Researcher: The target is a bacterial GyrI-like domain-containing protein, with the sequence MNVDILTKASFSVIGKEGSGLASDGMQWVPPLWREAEAHFDEIAQLAKYDDQGRILGLWGAMTDPGHAFKPWASHGKYLAGVEVEHGAEAPVGWCQWTIPAFRFVVAPCSKADYASVFHAVLDEYFPAHGHVLAGAVQECYADGGGDTLALYFPIERL

The starting minibinder is MSEDYVLILEDKKGKAVAALQKKDGEEIYYKANEETGKFEEVSKEEYDEANFQLQWEAAQQYTAAKVEKSDEDYPLGVKVIKIKIEDFQ

Backbone model:
Amino acid sequence: MNVDILTKASFSVIGKEGSGLASDGMQWVPPLWREAEAHFDEIAQLAKYDDQGRILGLWGAMTDPGHAFKPWASHGKYLAGVEVEHGAEAPVGWCQWTIPAFRFVVAPCSKADYASVFHAVLDEYFPAHGHVLAGAVQECYADGGGDTLALYFPIERL
Amino acid sequence: MSEDYVLILEDKKGKAVAALQKKDGEEIYYKANEETGKFEEVSKEEYDEANFQLQWEAAQQYTAAKVEKSDEDYPLGVKVIKIKIEDFQ
Repeated sequence: MNVDILTKASFSVIGKEGSGLASDGMQWVPPLWREAEAHFDEIAQLAKYDDQGRILGLWGAMTDPGHAFKPWASHGKYLAGVEVEHGAEAPVGWCQWTIPAFRFVVAPCSKADYASVFHAVLDEYFPAHGHVLAGAVQECYADGGGDTLALYFPIERL
Repeated sequence: MSEDYVLILEDKKGKAVAALQKKDGEEIYYKANEETGKFEEVSKEEYDEANFQLQWEAAQQYTAAKVEKSDEDYPLGVKVIKIKIEDFQ
């Protein structure tokens, strides 16, 4: 299994926030993305862009209900959003999160492989390398669609 | 000269959610109508999204169970593990 290990400084995301049961996530998470996409023009000027004009970081951010960036248990919080500069203020109707600095195992993933990548990382890679999950998993999607994303598995809070 | 088949995606309750038909090298994608249960033809993107949502929900529940199970596995400070005698030592 091909993964990268990297250190990422704390970063900020503005998006549409929700919370609910992990077992019910298909009911409350997809609407957050639809709402963020439908109203994206309200925050487009805040997003970070690459030199081709694509959004630099499309984040499905996750945290525990206490907002400590612990892993989800039965309940969680999700933010569907875009990476912004530190200090950017969310307009009315949007939320800003700052994700702490972590060391991550970063796994490439297709949408079709999503669950199997979780199993491979948490049940195979982590035990083989002595890692434990140190925080909530983060999702980074590519602008321009496609079926791929990168999963950021925290292994050390910095 | 590929094999003809239909793949049906089921949720954990055994309810059909989506289907892929492959016939004569051609792929046709379906989703089950939530109210009637009938399969309706959809784009590959719509089929892939349905599959992703099932995968996504399964992954979060899996992670949650691992987090909660570490506390539940030792309810009185012990965990009882049953193994075969030949695996002992």

All structures and outcomes here are computed, and none has been checked by experiment.

What do Gln60→Leu and Glu68→Gln in the binder do together?

Modeller: That variant is predicted to bind far worse than the starting design, which remains our template. In the template, Gln60 rests against the target's Trp72 and hydrogen-bonds to its Tyr114, while Glu68, further along the same helix, touches the target's Ala73 and hydrogen-bonds to Ser74. Leucine cannot keep Gln60's bond, which may matter, but the variant has no reliable placement and the two effects cannot be separated.

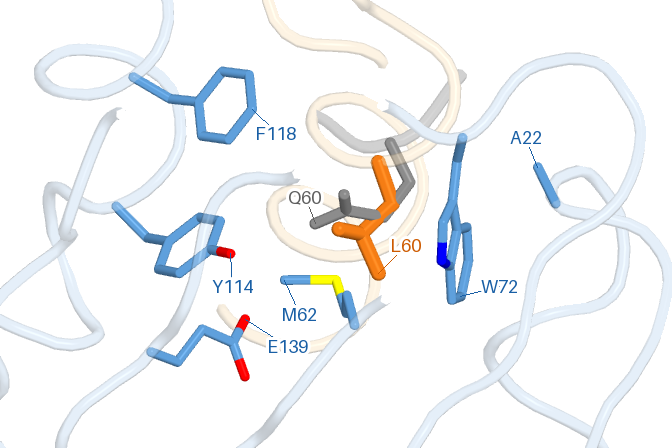
Gln60→Leu near the target's Trp72 and Tyr114, with the old side chain gray, the new one orange and target residues blue. Each close-up shows one of several predicted models, with close polar atoms joined by dashes; the text follows the consensus of the predictions, so the two can differ.

Researcher: What about Ala58→Asn?

Modeller: It is expected to make little difference, so it is not kept. Ala58 has no consistent partner on the target. Asparagine reaches the target's Ala115 and hydrogen-bonds to His119, but an exposed amide already bonds well to water, so the exchange may gain little.

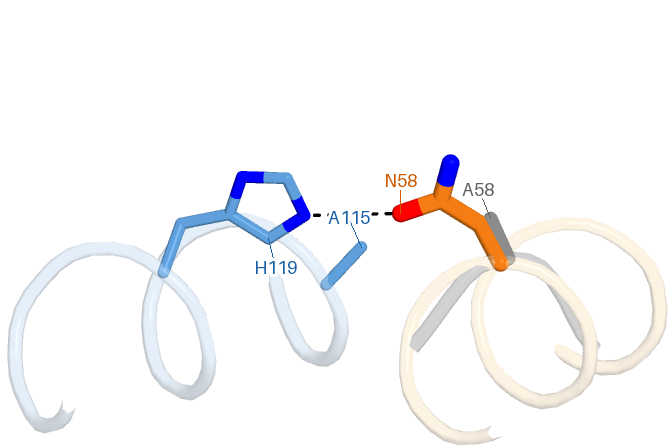
Ala58→Asn with the target's Ala115 and His119.

Researcher: And Gln60→Tyr?

Modeller: That is inferior to the template by the score. Tyrosine's contacts are unknown because the complex is too uncertain to read. Its rigid ring may not fit where the slimmer glutamine lies against the target's Trp72 and bonds to Tyr114.

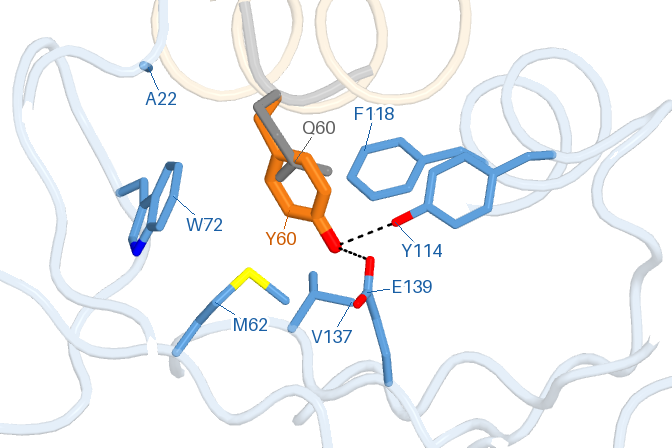
Gln60→Tyr among the target's Trp72, Tyr114 and Phe118.

Researcher: How does Gln55→Asp fare with Glu68→Met?

Modeller: The pair is expected to hurt badly, and the binding mode becomes unclear. Gln55 touches the target's Ala115 and hydrogen-bonds to its backbone. Aspartate is shorter and cannot donate a hydrogen bond, while methionine is ill suited to replace Glu68's bonds to the target's Ser74. Either change could be responsible.

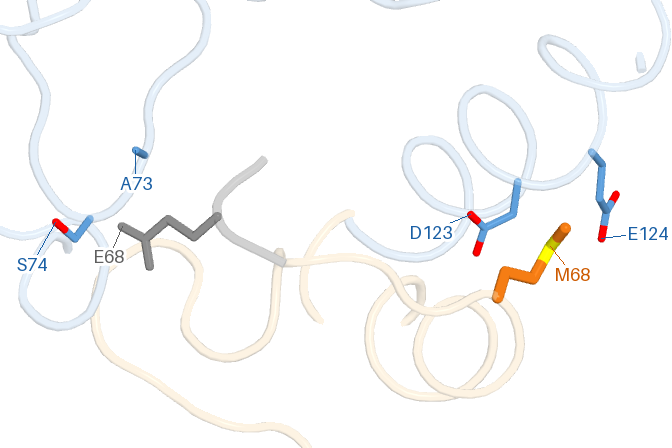
Glu68→Met near the target's Ala73 and Ser74, with the variant laid onto the template's pose.

Researcher: Suppose the only substitution is Gln55→Tyr.

Modeller: Then the binder is predicted to bind more weakly. The ring lies against the target's Tyr114 and Ala115, but the backbone bond to Ala115 disappears, as does the bond from the binder's Trp56 to Tyr114. The added packing apparently fails to make up for those polar contacts.

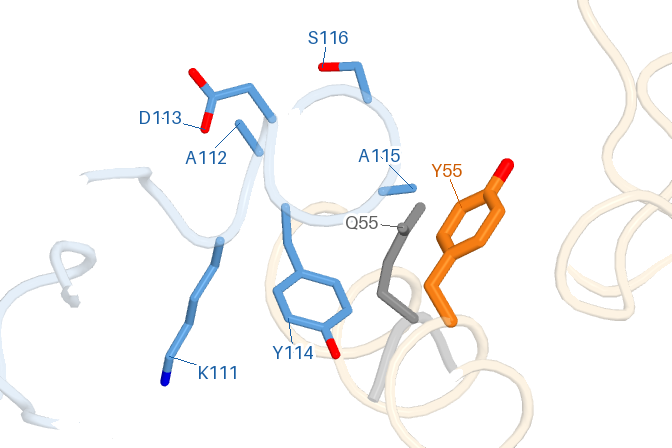
Gln55→Tyr beside the target's Tyr114 and Ala115.

Researcher: What happens with Phe52→Asp and Tyr62→Ser?

Modeller: This variant is far inferior by the score, with no dependable docking. In the template, Phe52 sits against the target's Lys111, Tyr114 and Tyr141. The binder's Tyr62 covers the target's His119 and Leu122 and hydrogen-bonds to Asp123. Small polar residues would leave both patches poorly covered, though I cannot divide the loss between them.

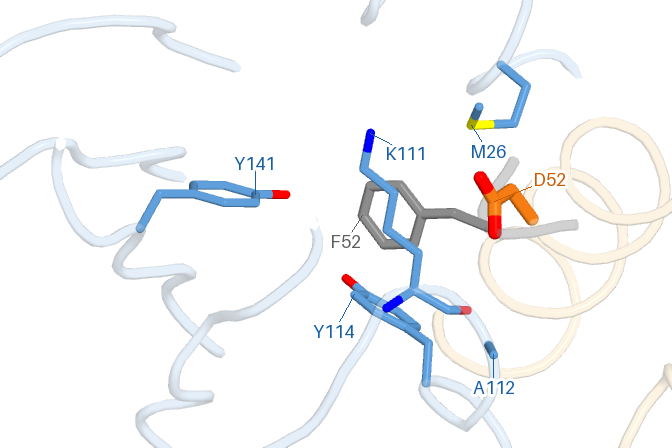
Phe52→Asp with the target's Lys111, Tyr114 and Tyr141.

Researcher: And if Gln60→Tyr is combined with Tyr62→Asn?

Modeller: It is predicted to bind much worse than the template, and again no trustworthy arrangement emerges. Gln60→Tyr alone was less damaging, which suggests an added cost from losing the binder's Tyr62. Asparagine can hydrogen-bond, but it offers little surface to the target's His119 and Leu122.

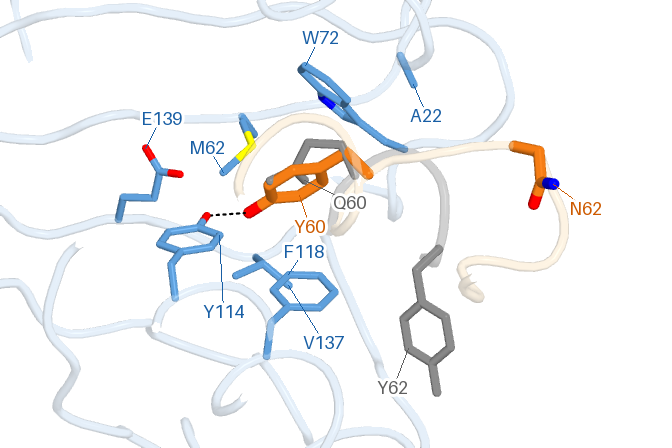
The Gln60→Tyr and Tyr62→Asn variant, shown around the target's Trp72, Tyr114 and Phe118.

Researcher: What does Glu57→Met do?

Modeller: Predicted binding is about the same, so the template stands. Glu57 touches the target's Ser23 and Met26 and hydrogen-bonds to the backbone of Gly25. Methionine keeps the packing without the bond, and the binder's Gln61 loses touch with Ser23. Neither the charge nor that bond seems essential.

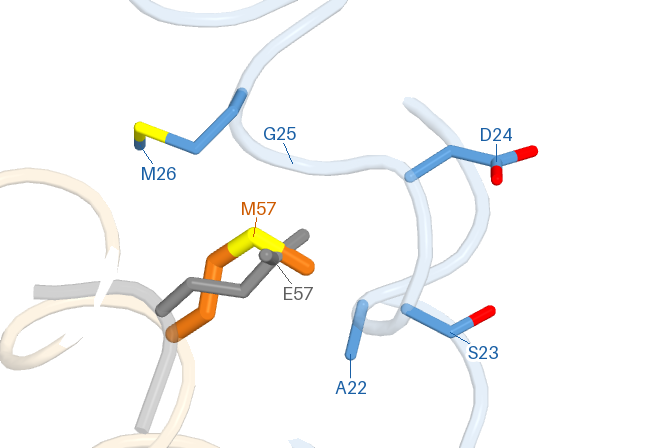
Glu57→Met beside the target's Ser23, Gly25 and Met26.

Researcher: How about Leu54→Phe with Gln61→Tyr?

Modeller: Together they are expected neither to help nor to hurt, and we keep neither. Phenylalanine meets the target's Met26 as leucine did, while tyrosine gives up Gln61's contact with the target's Ser23 and finds no lasting replacement. The binder's Glu57 also ends up near the target's like-charged Asp24. The larger rings reach no new partners, which may explain the lack of gain.

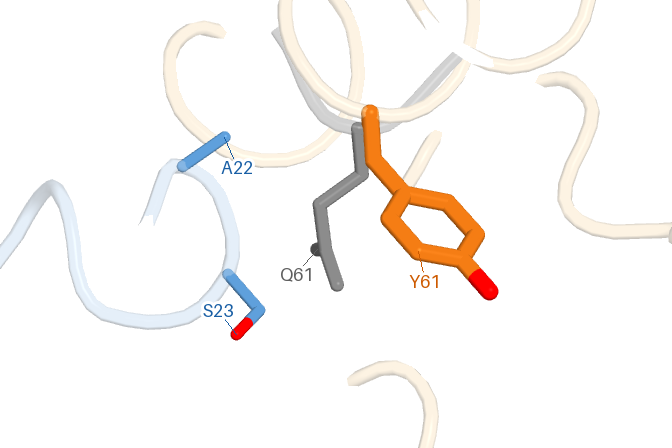
Gln61→Tyr near the target's Ala22 and Ser23.

Researcher: And Glu57→Ala?

Modeller: It is roughly level with the template by the score, and is not adopted. Alanine still touches the target's Met26, but loses Ser23 and the bond to Gly25. As with methionine, this suggests that glutamate brings little net benefit here.

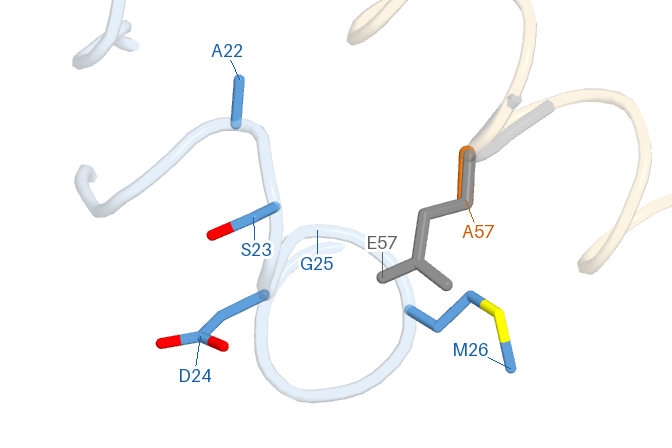
Glu57→Ala with the target's Ser23, Gly25 and Met26.

Researcher: What is the result of Trp56→Arg?

Modeller: The variant is predicted to bind worse. Trp56 occupies a pocket formed by the target's Gly25, Val29, Trp72, Tyr78 and Tyr114, and hydrogen-bonds to Tyr114 and Glu139. Arginine forms a salt bridge with Glu139 and a hydrogen bond to Tyr141, but no longer touches Gly25, Trp72 or Tyr78. The binder's Gln60 also loses its bond to Tyr114. I infer that charge pairing is a poor trade for a ring in this largely aromatic pocket.

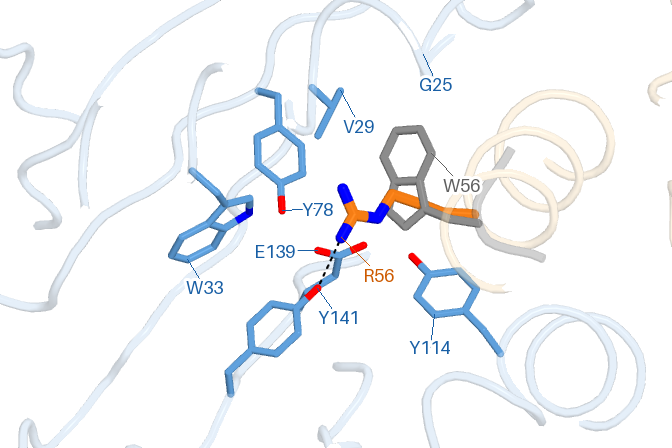
Trp56→Arg among the target's Val29, Tyr78, Tyr114, Glu139 and Tyr141.

Researcher: What about Glu57→Phe?

Modeller: That substitution is expected to hurt. Phenylalanine touches the target's Ser23 and Met26 without bonding to Gly25, but so did methionine at no cost, so the missing bond is an unlikely cause. The binder's Trp56 loses its bond to the target's Tyr114, hinting that the bulky ring disturbs its neighbor's fit.

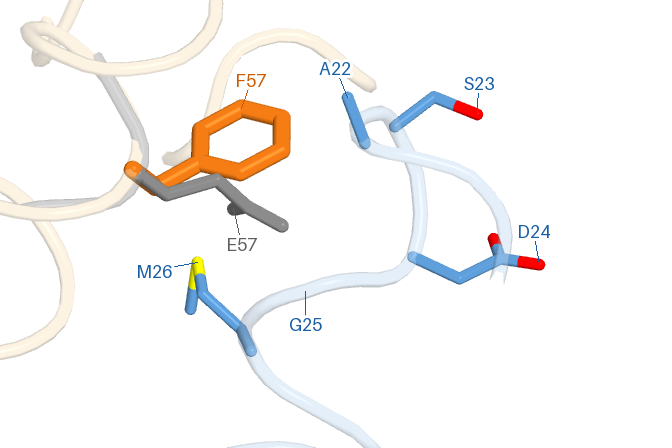
Glu57→Phe beside the target's Ser23, Gly25 and Met26.

Researcher: And Trp56→Phe?

Modeller: This variant is predicted to bind far more tightly, and it becomes the template. Phenylalanine gives up tryptophan's hydrogen bonds and its contact with the target's Gly25, yet keeps Val29, Trp72, Tyr78 and Tyr114 and gains the target's Met62. Elsewhere, the binder's Gln55 now touches Tyr114, and its loop residue Leu76 reaches His119. The smaller ring probably lets the helix seat better. Taken with the arginine result, this suggests that the pocket values a well-fitting nonpolar ring above polar bonds.

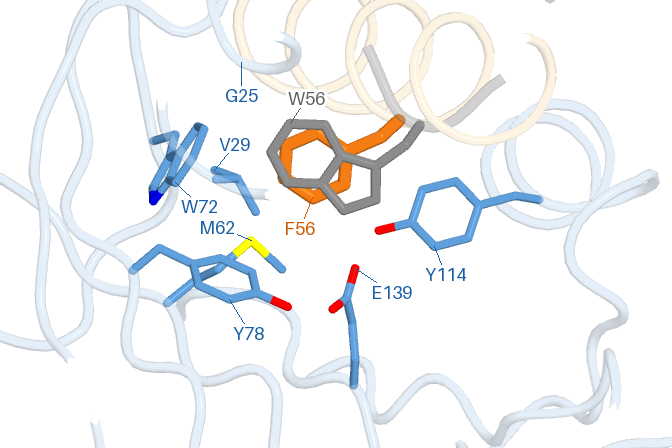
Trp56→Phe among the target's Val29, Met62, Trp72, Tyr78 and Tyr114.

Researcher: With Phe56 in place, what do Gln61→Leu and Ala64→Asp do?

Modeller: They give a variant that is inferior by the score. Position 61 still touches the target's Ser23 and position 64 its Ala73, so the contacts do not explain the drop. Putting a charge against alanine's methyl group could be costly, but neither substitution appears alone.

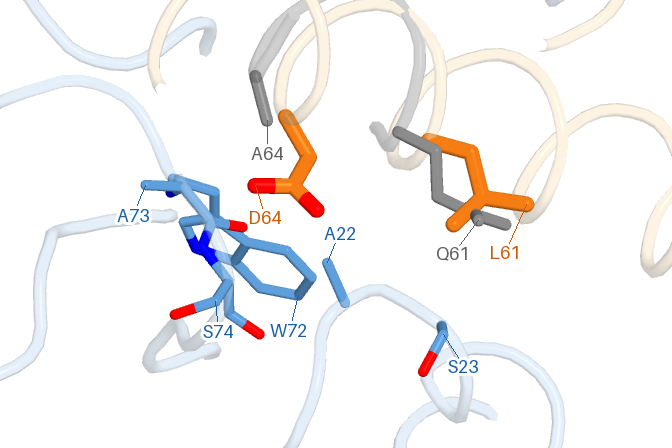
Ala64→Asp and Gln61→Leu near the target's Ser23, Trp72 and Ala73.

Researcher: How does Phe52→Ile turn out?

Modeller: It is expected to hurt severely, and the binder can no longer be placed with any certainty. Isoleucine is hydrophobic too, but it lacks the flat face that Phe52 offers the target's Lys111, Tyr114 and Tyr141, and its branched shape suits a helix less well. Hydrophobicity alone seems insufficient here.

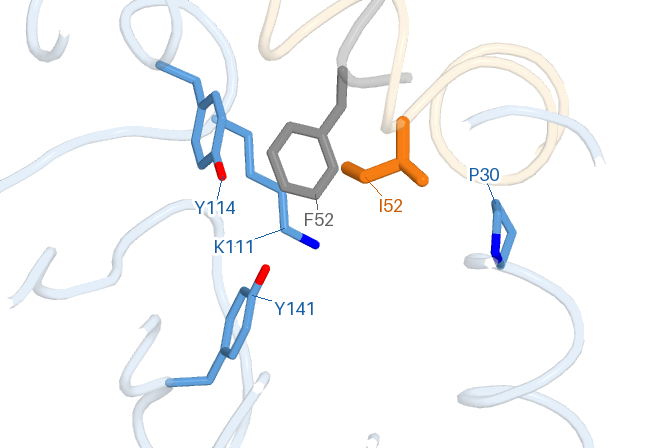
Phe52→Ile near the target's Lys111, Tyr114 and Tyr141, with the variant laid onto the template's pose.

Researcher: What about Glu57→Asn?

Modeller: That is predicted to bind much more weakly. In the current template, Glu57 touches the target's Met26 and hydrogen-bonds to the backbone of Gly25 and Met26. Asparagine bonds to the backbone of Ser23 and Gly25 instead and leaves Met26, while the binder's Ala59 loses the target's Ala115. Glutamate, methionine and alanine all touched Met26, so that loss may matter, as may asparagine's weak preference for helices.

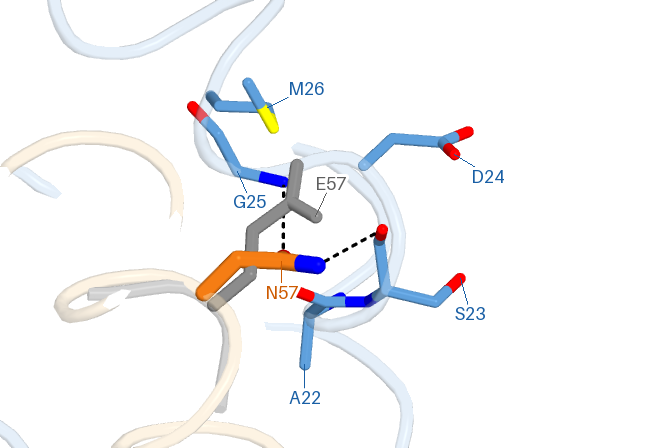
Glu57→Asn with the target's Ser23, Gly25 and Met26.

Researcher: And Gln53→Ala together with Glu57→Gln?

Modeller: The pair is predicted to bind better, and both are carried forward. Ala53 keeps Gln53's contact with the target's Met26 but lets go of Pro30. Gln57 hydrogen-bonds to the backbone of the target's Ser23, Gly25 and Met26, and lies against Ser23, Asp24 and Met26. The binder's Val17 now reaches Met26, and Phe56 adds Gly25 and Glu139. Glutamine keeps glutamate's reach, can both donate and accept hydrogen bonds, and brings no negative charge near Asp24. That is a plausible advantage, but Ala53 may contribute too.

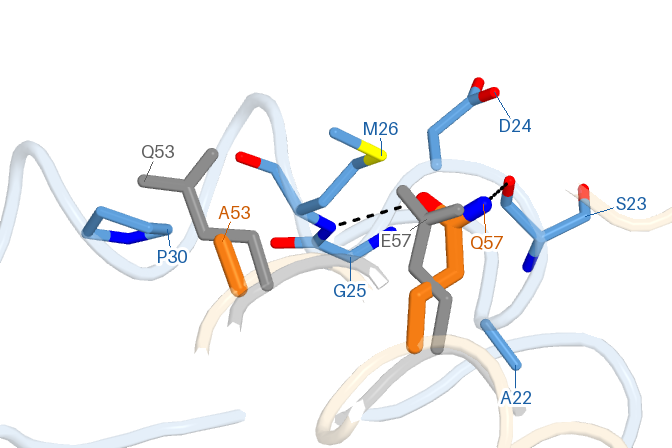
Glu57→Gln and Gln53→Ala with the target's Ser23, Asp24, Gly25, Met26 and Pro30.

Researcher: Which design is best overall?

Modeller: That last variant, which carries Gln53→Ala, Trp56→Phe and Glu57→Gln. It is predicted to bind far better than the start, with a confidently modelled interface. Its sequence is MSEDYVLILEDKKGKAVAALQKKDGEEIYYKANEETGKFEEVSKEEYDEANFALQFQAAQQYTAAKVEKSDEDYPLGVKVIKIKIEDFQ

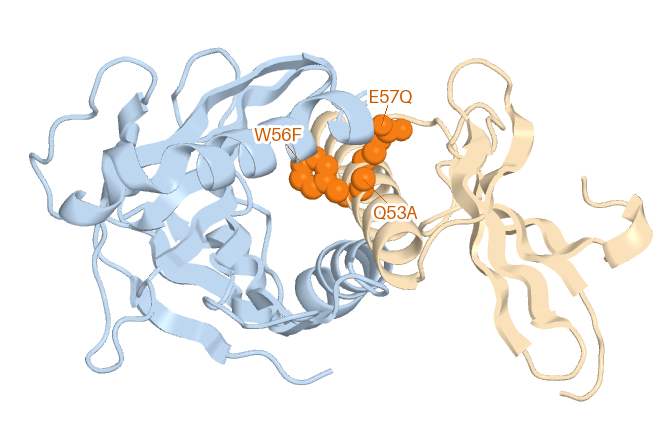
The final complex, with the target pale blue, the binder pale orange and the side chains that differ from the start as orange spheres.

Researcher: So what does this target want from a binder?

Modeller: The predictions favor a helix anchored by aromatic rings of the right size. Binder position 56 prefers phenylalanine to tryptophan or arginine in the pocket lined by the target's Val29, Met62, Trp72, Tyr78 and Tyr114. Position 52 favors phenylalanine against the target's Lys111, Tyr114 and Tyr141. The binder's Tyr62, over the target's His119 and Leu122, also looks worth keeping, though it was only changed in pairs.

Around those rings, the predictions favor glutamines: at binder position 55 for the backbone of the target's Ala115, at 60 for Tyr114, and at 57, alongside Ala53, for the backbone from Ser23 to Met26. They argue against bulky rings at 55, 57 and 60, asparagine at 57, isoleucine at 52 and arginine at 56. Extra polar contacts alone, as with the binder's Asn58 or Arg56, bring no predicted gain.